# Reshaping a minibinder against MraZ

Our target is the transcriptional regulator MraZ from an Acidimicrobiia bacterium.

Target sequence: MGGIVLTGEHARSLDDKGRLSLPPAFRSVLAEGAYVAIYKQCLGIWTAEEARSALERLEAAVRAGEATGDEFRRFSSSLEPATVDAQGRLNLPASKREVLGLDKNVVLVGVFNRGEVWDADEWESVLSERSSDDIGRWL

Starting binder: SSRAEIEAYAESLREAAEELREEFEEELDLEQRRHIRILRRIARNFAREIAEEGTLAGARALYRRAVAALRETLRLMPDYPKARRLYRRVARRL

The predicted pose of the binder on its target:
């Protein structure tokens, strides 16, 4: 029952059916199924175990007064299963792609215990907005 | 004609995208600017698809999907009256 570690930036082109080719590490982690949800400005990808953990953390934040019940309902109702096919492609739901304005060119980003799918141009903007951060002070 | 009506749907979305240019909104924070860019992308993506449609029925179906996507995205962002006004204008064309 070890924790997962997903990292890196993986530029991809979605196919005409909105499928995303997964790198090997993502394929292994998501082999038994994935959940996808709107996650701020991107599409979040979790295993069932990690989705449950995220829901438990958000529920705890609601009990602590740090988040609202509406935020919990929005995240929980957004979560839906997504399939990985035999070629290692993850099917991204069309409605979620439309709401995020995702087009052909995306970046899959590993964020420790989840994946994130960003519009490629948007990801460049996000990176440039924080280019002066000094992460070394935390390492 | 059908082509003219199809182009009118696409143009409505192009106009909305242009009016949502974030560089004109100095008071917006980073999250608001990111959501505005999403709204602009939705509008531009659907305008492009609609312009390529061969039928009015197909264009209207795409336009309904654009309106739904814009509505859903507005539910996810802080209150921003300009975006709501543009959404209402776009939705009225249905």
């Amino acid at each position: 029952m070890g924790g997962i570690v997903l990292t890196g930036e993986h530029a991809r082109s979605l196919d005409d059916k909105g499928r995303l080719s997964l790198p090997p590490a993502f394929r292994s982690v998501l082999a038994e199924g994935a959940y996808v949800a709107i996650y701020k400005q991107c599409l979040g990808i979790w295993t069932a175990e990690e989705a449950r953990s995220a829901l438990e953390r958000l529920e705890a934040a609601v009990r602590a007064g740090e988040a609202t019940g509406d935020e919990f309902r929005r995240f929980s109702s957004s979560l839906e299963p997504a399939t990985v096919d035999a070629q290692g492609r993850l099917n991204l739901p069309a409605s979620k792609r439309e709401v995020l304005g995702l087009d052909k060119n995306v970046v899959l980003v590993g964020v420790f215990n989840r994946g994130e799918v960003w519009d490629a141009d948007e990801w460049e903007s996000v990176l440039s907005e924080r280019s002066s951060d000094d992460i070394g002070r935390w390492l | 004609s059908s082509r003219a009506e199809i182009e009118a749907y696409a143009e409505s979305l192009r106009e909305a995208a242009e009016e949502l240019r974030e560089e004109f909104e100095e008071e917006l924070d980073l999250e608001q600017r990111r959501h505005i860019r999403i709204l602009r992308r939705i509008a531009r993506n659907f305008a492009r698809e609609i312009a390529e449609e061969g039928t009015l029925a197909g264009a209207r179906a795409l336009y309904r999907r654009a309106v739904a996507a814009l509505r859903e995205t507005l539910r996810l962002m802080p209150d921003y009256p300009k975006a709501r006004r543009l959404y209402r204008r776009v939705a009225r064309r249905l």

Every structure and binding outcome here is predicted from a modeled interface, not measured.

## 1. I38V, R48K, A69K

We make three swaps in the starting binder, our current lead: I38V, R48K and A69K. The predicted outcome is a large decline in binding. In the lead, Ile38 rests against the target's Gln41 and Leu100, Arg48 pairs with its Asp103, and Ala69 touches its Glu98. The mutant has no reliable pose, and we cannot single out one swap.

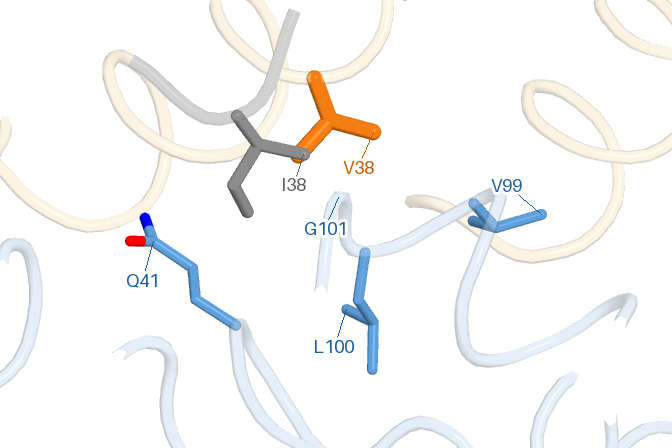
I38V beside target Gln41, Val99, Leu100 and Gly101, with the old side chain gray, the new one orange and target residues blue. Only one of the repeated predictions is pictured each time, with dashes for its possible hydrogen bonds; some don't hold up in repeat predictions, and the text doesn't count them.

## 2. L28E

What happens to predicted binding with L28E is that it goes down. Neither leucine nor glutamate at this binder loop position keeps contact with MraZ, so the contacts offer no explanation.

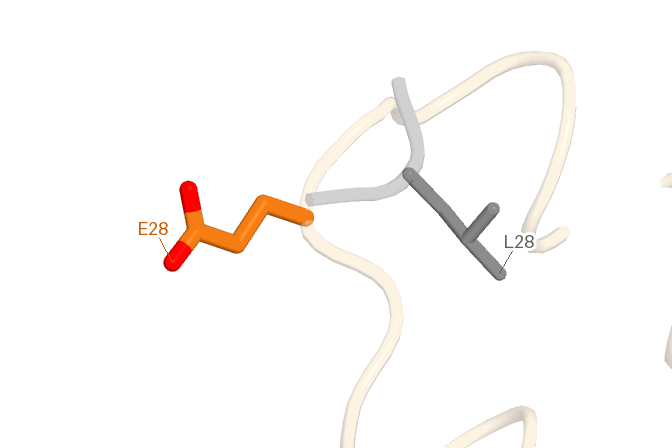
L28E, with the old binder overlaid on the new pose and no target residue close enough to draw.

## 3. R34N

Swapping in R34N is expected to leave the binder much weaker. From the binder's second helix, Arg34 lies against the target's Gln41 and Val126 and forms a salt bridge with its Glu129. Short, neutral asparagine probably cannot do both jobs, and no dependable pose emerges.

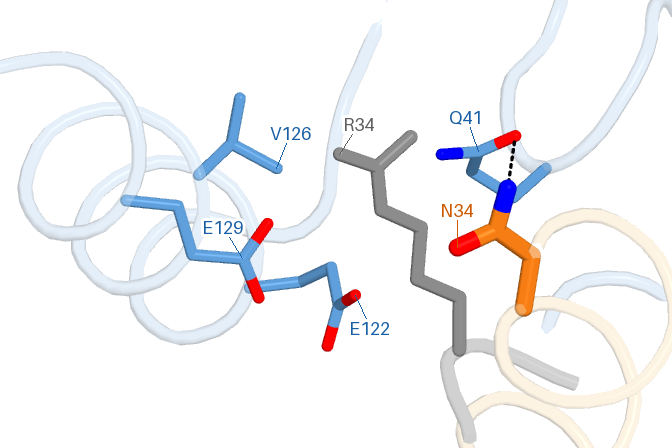
R34N near target Gln41, Glu122, Val126 and Glu129.

## 4. N45E, F46G, A69T

Should the binder carry N45E, F46G and A69T, its predicted affinity falls sharply. The lead's Asn45 hydrogen-bonds to the backbone of target Gly101, while its Phe46 and Ala69 meet target Glu98. The mutant's placement is uncertain. Glycine removes a ring and may loosen the helix, but any of the swaps could contribute.

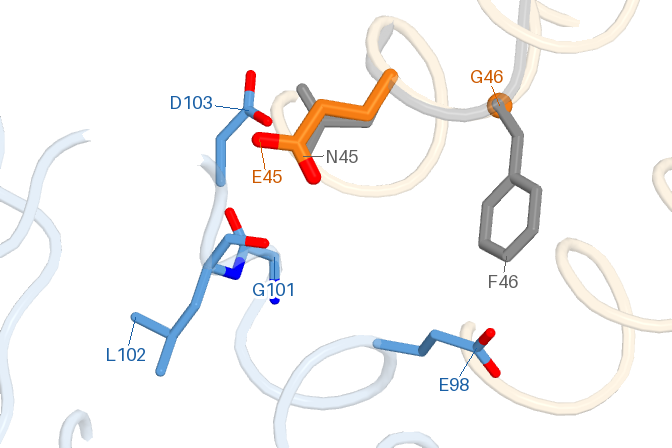
N45E and F46G overlaid on the earlier design's pose, near target Glu98, Gly101 and Asp103.

## 5. R34F

In silico, R34F should greatly lower affinity. The ring finds the target's Gln41, Trp118 and Glu122, but gives up target Val126 and the salt bridge to Glu129. Binder Leu30 also loses touch with that glutamate. Bulk apparently cannot replace charge beside this acidic helix.

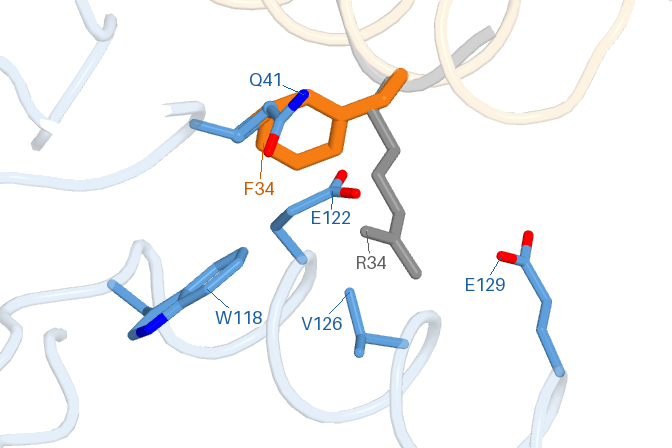
R34F among target Gln41, Trp118, Glu122, Val126 and Glu129.

## 6. R37Y

If we apply R37Y, modeled binding goes down steeply. Binder Arg37 bridges two target carboxylates, Glu122 and Glu129. Tyrosine has no positive charge to offer them, which may be why the mutant finds no convincing pose.

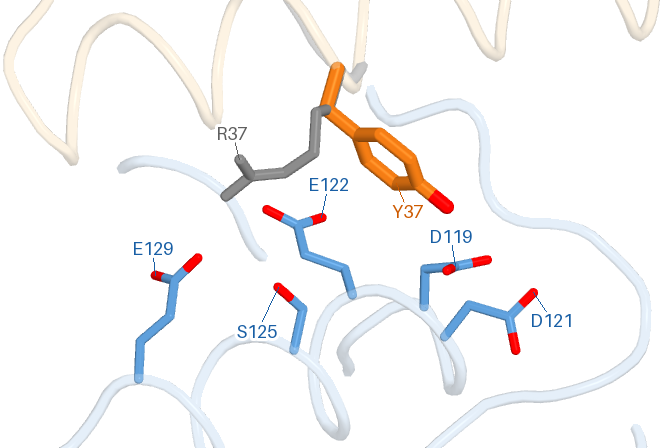
R37Y near target Glu122, Ser125 and Glu129.

## 7. E31L, R34K, T73S

Now we make the swaps E31L, R34K and T73S. The computed outcome is a decline in binding. Binder position 31 only grazes target Gln41, before and after. Lys34 keeps the target's Gln41 and Glu129 but misses Val126, and Ser73 lacks threonine's hydrogen bond to the backbone of target Val99. Either loss could matter.

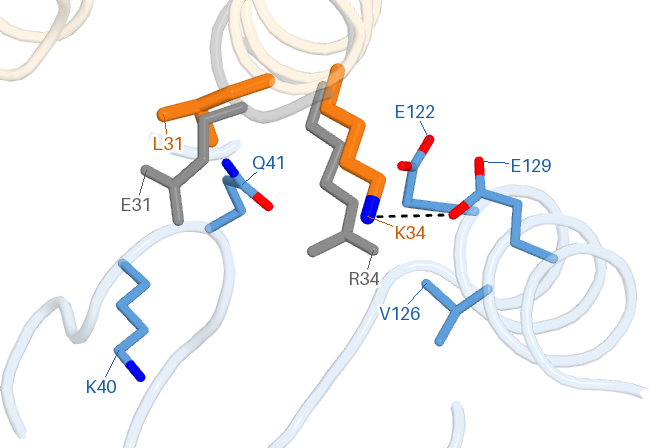
R34K and E31L near target Gln41, Val126 and Glu129.

## 8. A10L, H35N, T73R

With A10L, H35N and T73R, what happens to predicted binding is that it goes up. This mutant becomes the current lead.

On the binder's third helix, Arg73 trades threonine's hydrogen bond to target Val99 for one to the backbone of target Lys40, while still lying against that valine. Asn35 only brushes target Gln41, where histidine made a hydrogen bond, and position 10 stays off the interface. Binder Ala69 gains contact with target Val99. Binder Arg41 settles against target Glu122 but loses its backbone bonds to target Leu100 and Gly101. Arg73's reach may help, though the three swaps share the credit.

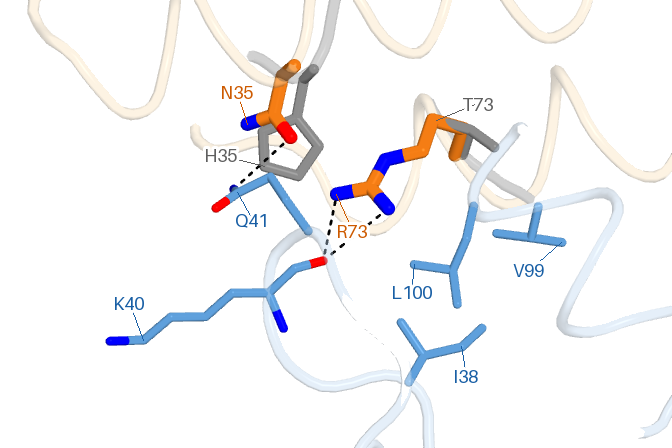
T73R and H35N near target Lys40, Gln41 and Val99.

## 9. R37M, I38T, R41M

Swapping in R37M, I38T and R41M leaves a far weaker binder in the model. The methionines still touch MraZ, but binder position 37 loses its salt bridges to target Glu122 and Glu129, and position 41 loses those to target Asp119 and Glu122. Thr38 keeps target Leu100 but lets go of Gln41. Lost charge pairing is a likely cause, though these swaps are not separated.

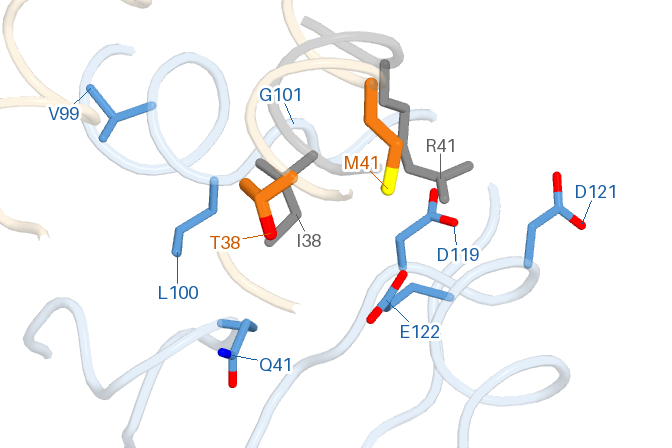
R41M and I38T near target Gln41, Leu100, Asp119 and Glu122.

## 10. I42M

Should the binder carry I42M, its affinity is expected to fall. Both side chains touch target Val99, but the neighbors shift. Binder Ala69 leaves that valine, and binder Arg73 moves its hydrogen bond from target Lys40 to Val99. Binder Arg41 regains its backbone bonds, yet that is not enough. Compact, branched isoleucine may simply fit better.

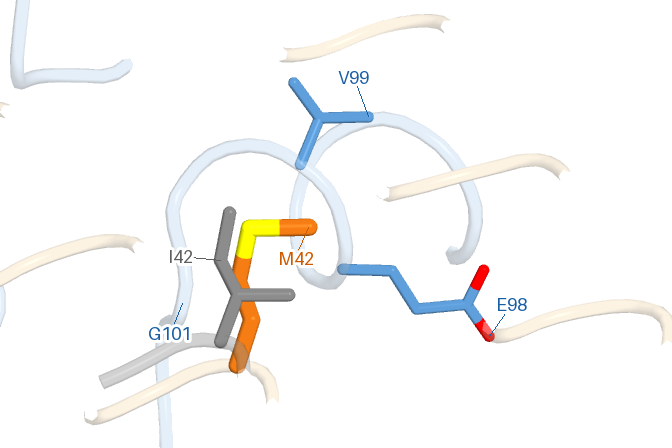
I42M beside target Glu98, Val99 and Gly101.

## 11. I42F

In silico, I42F should lower affinity drastically. The lead's Ile42 sits against target Val99, whereas this mutant cannot be placed with confidence. Taken with methionine, this suggests little room for a longer or wider side chain.

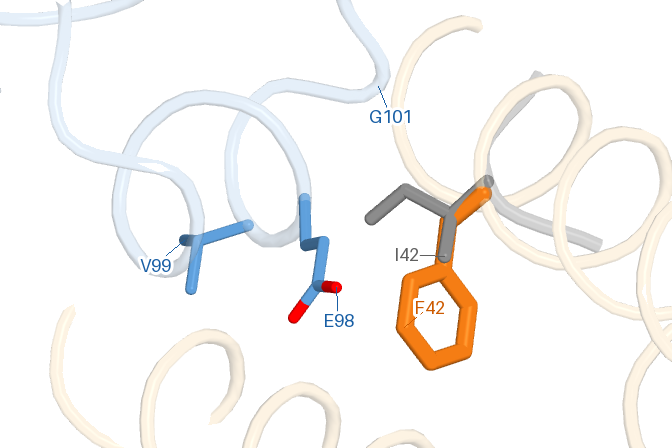
I42F beside target Glu98, Val99 and Gly101.

## 12. L30I, E31Y, R73K

If L30I, E31Y and R73K are applied, predicted binding stays about flat, and we keep the current lead. Binder Ile30 touches target Glu129 as leucine did, and position 31 still just skims target Gln41. Lys73 keeps target Val99 without the bond to Lys40. Binder Asn35 moves against target Gln41, while binder Arg41 lies less closely against target Glu122. The bond to Lys40 looks dispensable, at least in this combination.

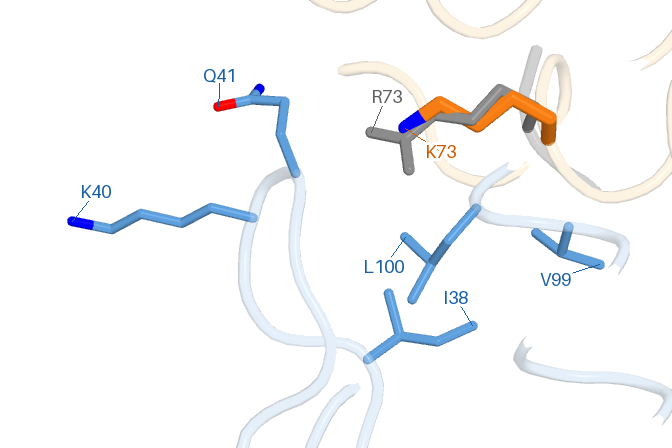
R73K near target Lys40, Gln41 and Val99.

## 13. E53Q

We make a single swap, E53Q. The predicted outcome is an improvement in binding, and this mutant becomes the current lead. Neither residue in this binder loop holds on to MraZ. Elsewhere, binder Glu31 gains a hydrogen bond to target Gln41, and binder Leu76 leaves target Ile38. Removing a negative charge might suit this acidic site, but the effect appears indirect.

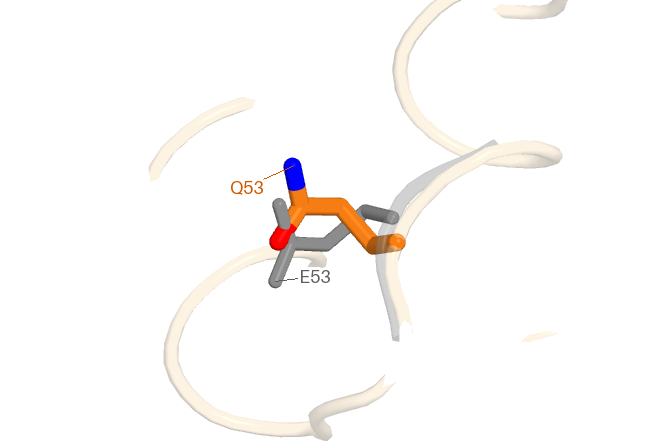
E53Q, with no target residue close enough to draw.

## 14. N45H

What happens to modeled binding with N45H is that it plunges. Binder Asn45 hydrogen-bonds to the backbone of target Gly101, while histidine makes no lasting contact. Binder Arg41 picks up a bond to that glycine, but binder Glu31 loses its bond to target Gln41. The small amide probably suits this target loop better than a ring does.

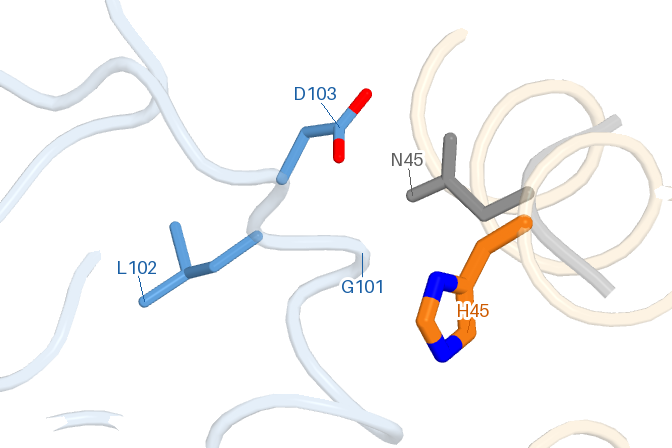
N45H near target Gly101, Leu102 and Asp103.

## 15. E72L

Swapping in E72L is predicted to leave the binder weaker. Leucine touches target Val99 just as glutamate does, and binder Leu76 returns to target Ile38. These contacts do not explain the decline, but a greasier side chain is evidently no automatic gain.

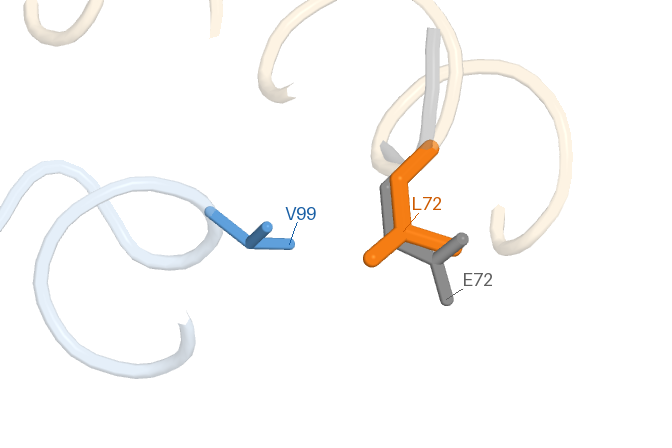
E72L beside target Val99.

## 16. L28E

Should the current lead carry L28E, its predicted affinity rises, and we keep the swap. Position 28 again stays clear of MraZ, while binder Leu76 regains target Ile38. That contact also appears with E72L, so it is a doubtful explanation. The same L28E swap hurts the starting design, which suggests that its effect depends on the surrounding sequence.

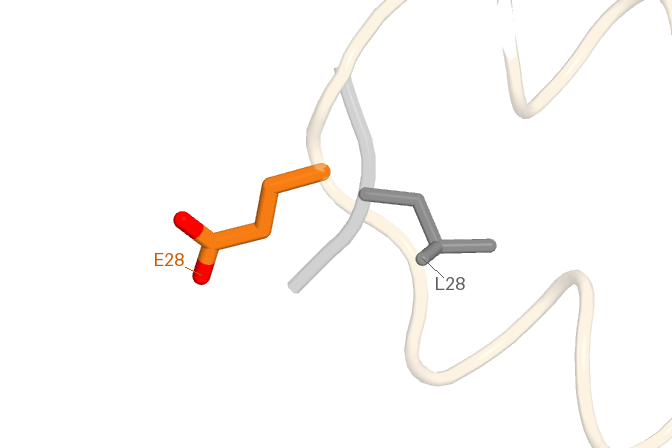
L28E, with no target residue near enough to show.

## What MraZ wants from a binder

Our best design carries A10L, L28E, H35N, E53Q and T73R, and is predicted to bind far better than the start. In its confidently modeled interface, binder Asn35 hydrogen-bonds to target Gln41.

Final binder: SSRAEIEAYLESLREAAEELREEFEEEEDLEQRRNIRILRRIARNFAREIAEQGTLAGARALYRRAVAALRERLRLMPDYPKARRLYRRVARRL

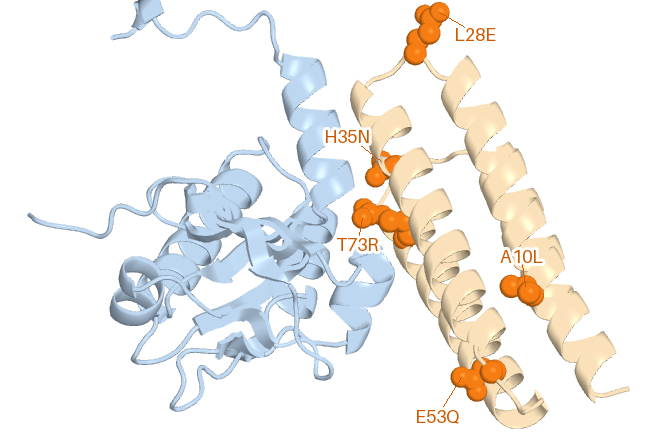
The final complex, with the target pale blue, the binder pale orange and side chains that differ from the start as orange spheres.

The predictions favor arginines at binder positions 34, 37 and 41, facing the target's Asp119, Glu122 and Glu129. They favor isoleucine at 42 against target Val99, and asparagine at 45 for the backbone of target Gly101. The evidence is most direct for 34, 37, 42 and 45, which are each tested alone.

Binder Ile38 against target Gln41 and Leu100, Phe46 and Ala69 by target Glu98, and Arg48 paired with target Asp103 also look worth keeping, though they change only in combination. Beside target Val99, the models prefer glutamate to leucine at binder position 72 and accept a long basic side chain at 73.

The predictions argue against neutralizing the second helix's arginines or putting rings at 34, 37, 42 or 45. Binder loop positions 28 and 53 can shift predicted binding without touching MraZ, so swaps there need judging in the design that will carry them.